Designing a minibinder against ribosomal protein uL23c

A tyrosine at the end of a helix sits in the middle of the site we are looking at, flanked by hydrophobic side chains, with several aspartates farther out. It belongs to our target, the large ribosomal subunit protein uL23c from Ostreococcus tauri.

Target sequence: MIDFIQRVVVTQKSTMLLESERYTFDVDVNLSKTDIKTLIQDLYGVQVVAVNTHRLPRRKTRFGGVKTRTKRAIIRLKNGDTLPIFD

We start from a helical minibinder of 66 residues.

Starting binder: SPEIAVAIALALARDLGYPARIRQLRFPIRRLARRIRRKKRPSRSDIRTLELLREALAEVEEEANQ

Modelled complex:
Amino acid sequence: MIDFIQRVVVTQKSTMLLESERYTFDVDVNLSKTDIKTLIQDLYGVQVVAVNTHRLPRRKTRFGGVKTRTKRAIIRLKNGDTLPIFD
Amino acid sequence: SPEIAVAIALALARDLGYPARIRQLRFPIRRLARRIRRKKRPSRSDIRTLELLREALAEVEEEANQ
Repeated sequence: MIDFIQRVVVTQKSTMLLESERYTFDVDVNLSKTDIKTLIQDLYGVQVVAVNTHRLPRRKTRFGGVKTRTKRAIIRLKNGDTLPIFD
Repeated sequence: SPEIAVAIALALARDLGYPARIRQLRFPIRRLARRIRRKKRPSRSDIRTLELLREALAEVEEEANQ
């Protein structure tokens, strides 16, 4: 079971935040971990130290067609690197 | 692939508000524009990615004004 301790509480001043920034997003299942890492590093100029993915359950449509499968990607950046999601 | 690069940029802030969605597009636009300006022969892939990112930004900005 994934442990919830991976989050560092920002109010914990004595240890300073040393953990890497983590970002979670959904992508096409056919996109490899290497593709995700390479594209994010090139687009944002950051170093990606880890990429983890897991598939999401497929959701059937009312019309019976095959929905595009997605997977959830979790990336970790090198300490000090961030994405411009917050100002 | 330019199209995949844009899809990743959009996915990173999909569930966030418009300021975050705009920032996550503007940043790679600025990087690519600077890279293209510095090269004597910029790659077609970089140019195409910049075009697609600018189109995506315009769509997000238009959506934000509705």

Nothing here is measured: the structures are computed, and each change in binding reflects how a structure prediction model rates that variant's interface.

The binder's first two helices lie against the target and close around that tyrosine, Y44. Each variant adds one mutation to the current lead, which to begin with is the starting binder.

We begin with K39E, in a binder loop where the lysine has no lasting contact with the target. The variant ranks higher and becomes the current lead. The glutamate has no lasting contact either, so the interface offers no direct explanation, although the charge reversal might ease repulsion in a very basic stretch of the binder.

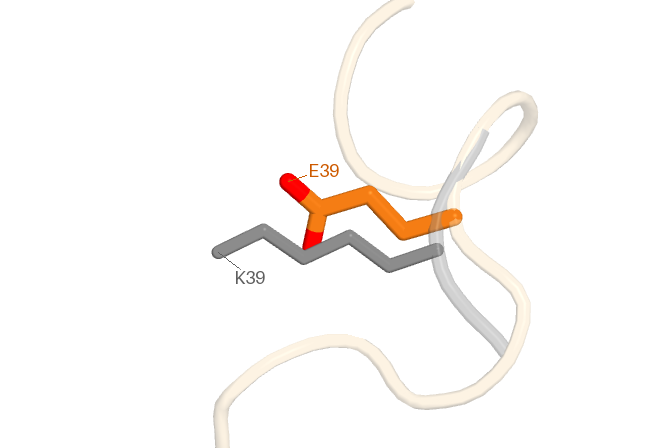
K39E, with no target residue near enough to draw; in the close-ups, the old side chain is gray, the new one orange and target residues blue. These views use one predicted model apiece and draw its polar contacts as dashes; the text counts only contacts that most of the models share.

I4K changes an isoleucine in the first helix that rests on the target's L31 and L39. Predicted binding is stronger, and we carry the mutation forward. The lysine gives up L39, keeps L31 and forms a salt bridge with target D35. This spot, where hydrophobic surface meets charge, probably suits a side chain with a nonpolar stem and a polar tip.

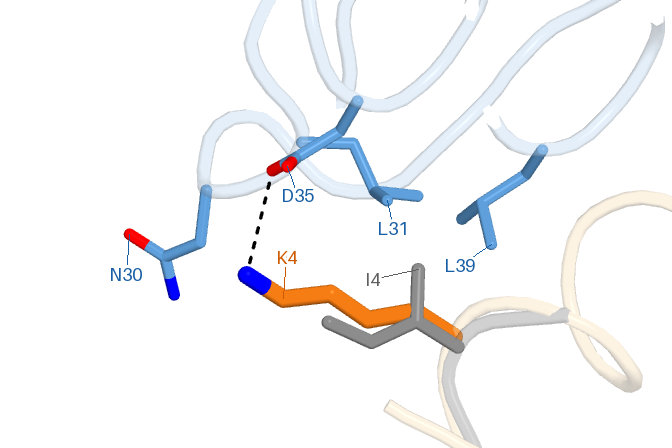
I4K beside target N30, L31, D35 and L39.

In the second helix, binder R31 hydrogen-bonds to the backbone of target D42 and L43 and leans on Y44. With R31K, the ranking is about the same, so the arginine stays. Lysine retains only the bond to D42, which suggests that the other contacts are dispensable here.

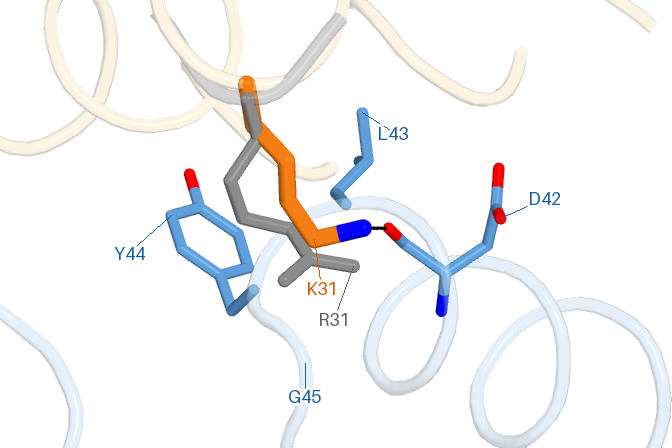
R31K with target D42, L43, Y44 and G45.

One turn back, F27H replaces a phenylalanine that lies against target Y44 and P84. This variant scores below the current lead. Histidine touches the same residues, and binder L12 and L16 even pick up contacts with target I40 and I85. The smaller, more polar ring is probably a poorer cover for a tyrosine and a proline.

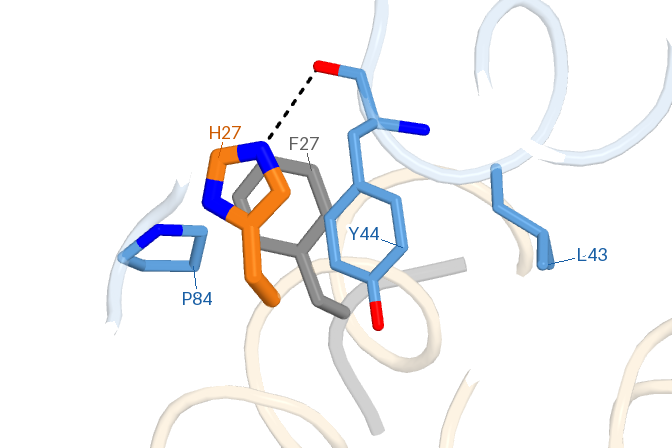
F27H near target L43, Y44 and P84.

We return to binder position 4 with K4Y, replacing the lysine that touches target L31 and pairs with D35. Predicted binding hardly moves, and we keep the lysine. Tyrosine holds on to L31 without the salt bridge, while binder A11 settles against target F25. The charge pair therefore seems optional, perhaps because tyrosine also offers a nonpolar body with a polar tip.

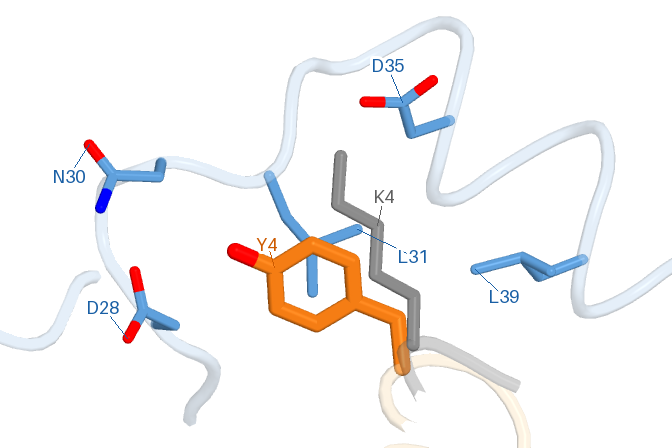
K4Y among target D28, N30, L31, D35 and L39.

R31M puts methionine in place of the arginine that reaches Y44 and the backbone of target D42 and L43. The variant ranks far lower. Methionine still touches Y44 but makes no hydrogen bonds, and elsewhere binder R23 loses target F86 and binder Q24 loses P84. A hydrophobic side chain may sit badly by this polar helix end and shift the binder, but these contacts cannot settle the cause.

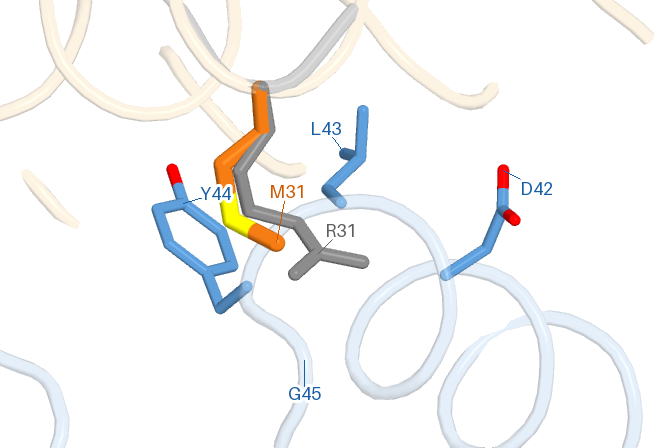
R31M alongside target D42, L43, Y44 and G45.

Near the start of the second helix, the binder's small A20 sits against target I85. A20R is predicted to bind much worse. The arginine makes a salt bridge with target D87, but the I85 contact goes, as do the hydrogen bonds from binder R23 and R31 to the backbone of I85 and L43. The long side chain likely disturbs a close fit, at a cost the new charge pair cannot repay.

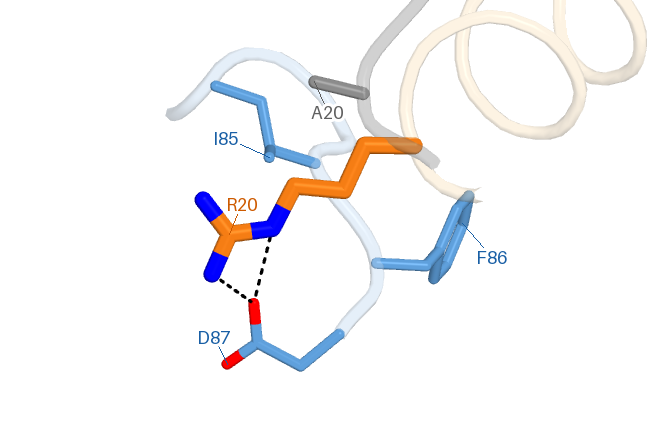
A20R with target I85, F86 and D87.

Next comes Q24M. This binder glutamine touches target Y44, P84 and I85, and its backbone hydrogen-bonds to Y44. The variant scores above the current lead and takes its place. Methionine preserves all of that and also reaches L83, while binder L12 gains target I40 and binder L16 gains I85. A flexible, nonpolar chain plausibly suits this greasy recess better than an amide does.

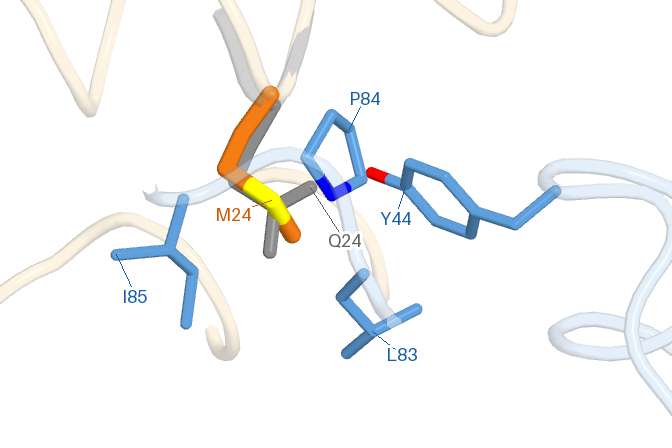
Q24M amid target Y44, L83, P84 and I85.

Back in the first helix, I8A shortens an isoleucine nestled among target L31, I36, L39 and I40. Predicted binding is weaker. Alanine reaches only L39, presumably leaving the rest of that hydrophobic patch poorly covered.

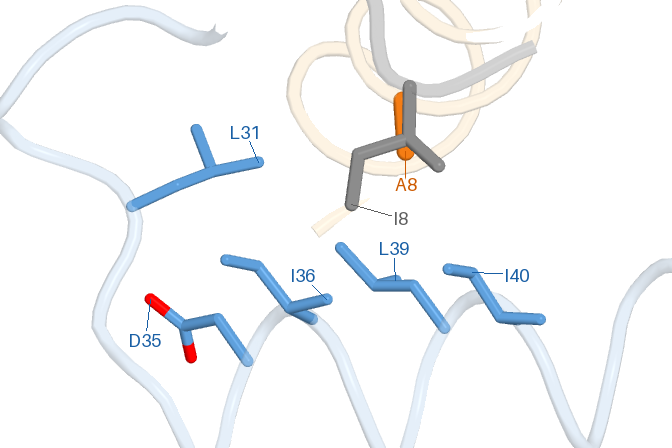
I8A facing target L31, D35, I36, L39 and I40.

L16A trims a leucine in the loop between the binder's first two helices, where it lies against target I85. This one ranks far below the current lead. Alanine makes no consistent contact with the target, so the leucine's reach to I85 appears to matter a great deal.

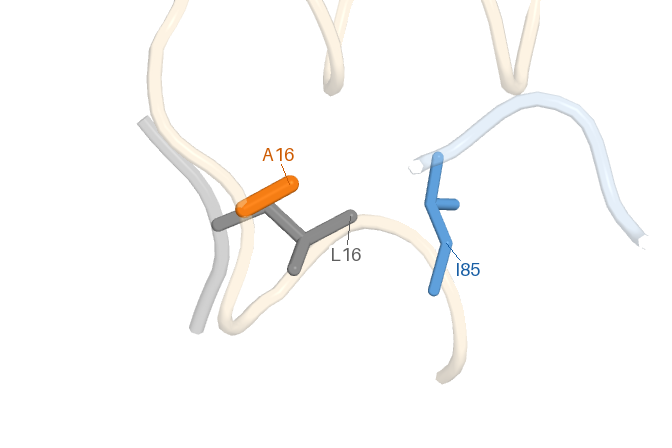
L16A opposite target I85.

M24W exchanges the methionine that meets target Y44, L83, P84 and I85 for tryptophan. Predicted binding is much weaker. The ring keeps those partners and adds F25, I40 and a further hydrogen bond to Y44, and binder R31 now touches L43. However, binder K4, A5 and I8 lose target L31, L43 and I36, respectively. The bulky ring seems to fill its own site at the expense of the first helix's fit.

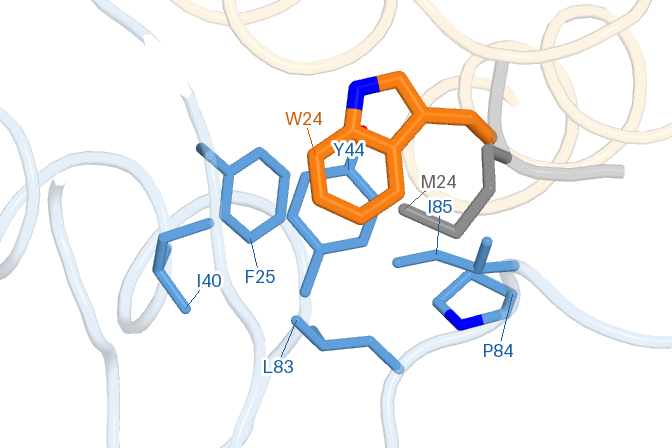
M24W surrounded by target F25, I40, Y44, L83, P84 and I85.

Binder A11, in the first helix, only grazes the target strand at F25, D26 and V27. With A11I, the design scores below the current lead. Isoleucine does make firmer contact with F25 and V27, so the contacts alone do not explain the drop. There may be too little room for a branched side chain.

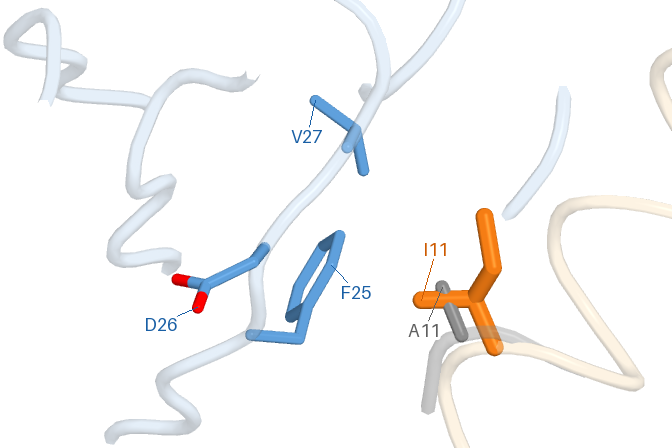
A11I by target F25, D26 and V27.

I8L swaps the isoleucine on target L31, I36, L39 and I40 for its isomer. The two designs rank about level, and isoleucine stays. Leucine covers the same patch and adds F25, while binder L12 loses target L83. Taken with the alanine result, this suggests that hydrophobic bulk matters more here than exact shape.

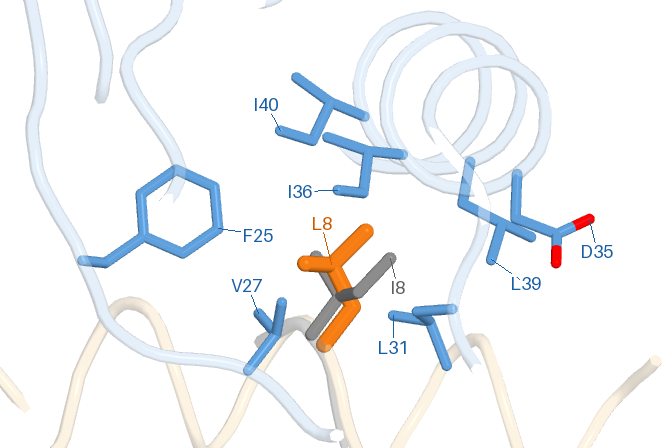
I8L with target F25, V27, L31, D35, I36, L39 and I40.

L16I makes the opposite swap at the loop leucine that rests on target I85. The variant is predicted to bind worse. Isoleucine only brushes I85, probably because it carries its bulk closer to the backbone. As with alanine, the loss seems to be one of reach.

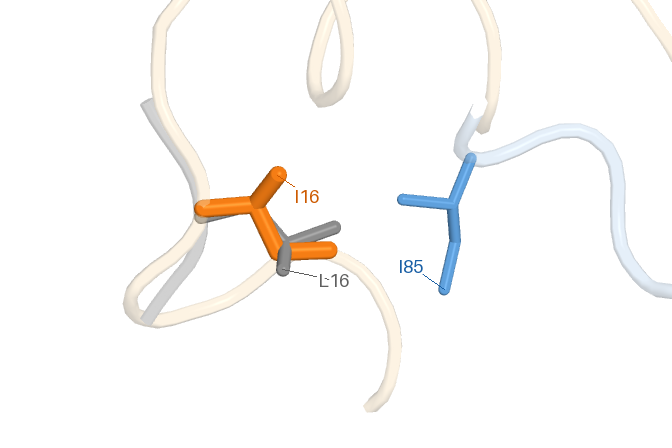
L16I next to target I85.

In the first helix, binder L12 fits among target F25, I40, Y44 and L83. The L12F variant ranks lower. Phenylalanine has the same neighbors, and binder R23 gains a hydrogen bond to the backbone of target P84, so no lost contact accounts for the result. A rigid ring may simply fit this pocket less comfortably.

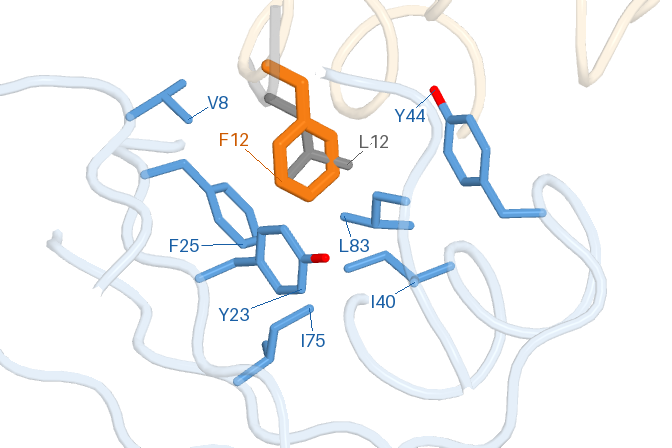
L12F among target V8, Y23, F25, I40, Y44, I75 and L83.

R31G removes the binder side chain that touches target Y44 and bonds to the backbone of D42 and L43. Predicted binding is essentially unchanged, and the current lead stands. Glycine has no stable contact with the target, so lost hydrogen bonds alone are unlikely to explain the methionine result. The trouble may lie with methionine itself, although it was tried before Q24M joined the design.

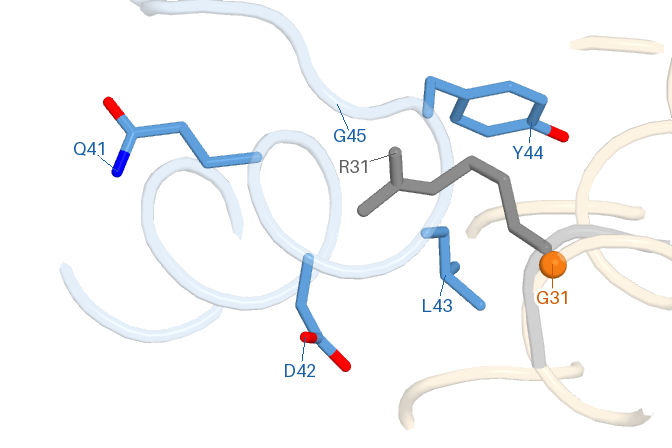
R31G near target Q41, D42, L43, Y44 and G45.

The best design overall carries K39E, I4K and Q24M. It ranks far above the starting binder, and its interface is predicted with confidence.

Final binder: SPEKAVAIALALARDLGYPARIRMLRFPIRRLARRIRREKRPSRSDIRTLELLREALAEVEEEANQ

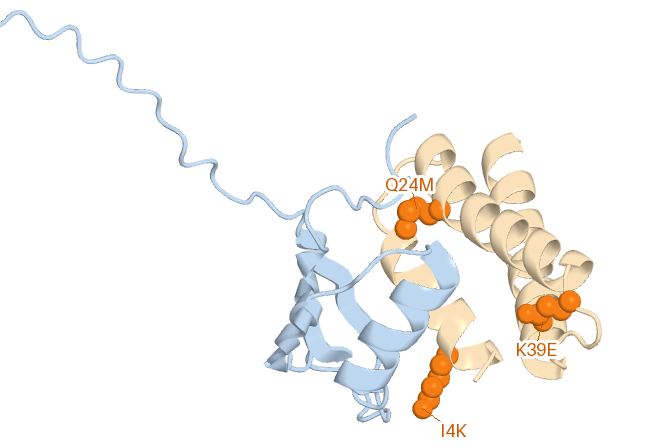
The whole final complex, with the target in pale blue, the binder in pale orange and side chains that differ from the start as orange spheres.

So what does this target want? The predictions favor a hydrophobic core of well-matched sizes. On the binder, that means isoleucine or leucine at 8 for the target's L31 to I40 patch, leucine at 12 between F25 and Y44, and leucine at 16 to reach I85. Around target Y44 and P84, they favor methionine at binder position 24 and phenylalanine at 27, while positions 11 and 20 do best left as alanine.

At the edges, lysine or tyrosine serves at binder position 4, and glutamate is preferred to lysine at 39, away from the interface. Position 31 tolerates arginine, lysine or glycine, but methionine fares badly. The final model also pairs binder R14, R23 and R35 with target D26, D87 and D42, though no variant tests those salt bridges.

The predictions argue against shrinking the hydrophobic anchors, making position 27 more polar, and adding bulk at 11, 12 or 20 or a tryptophan at 24. On this surface, a new contact is worth little in the models if it unsettles the fit of the two helices.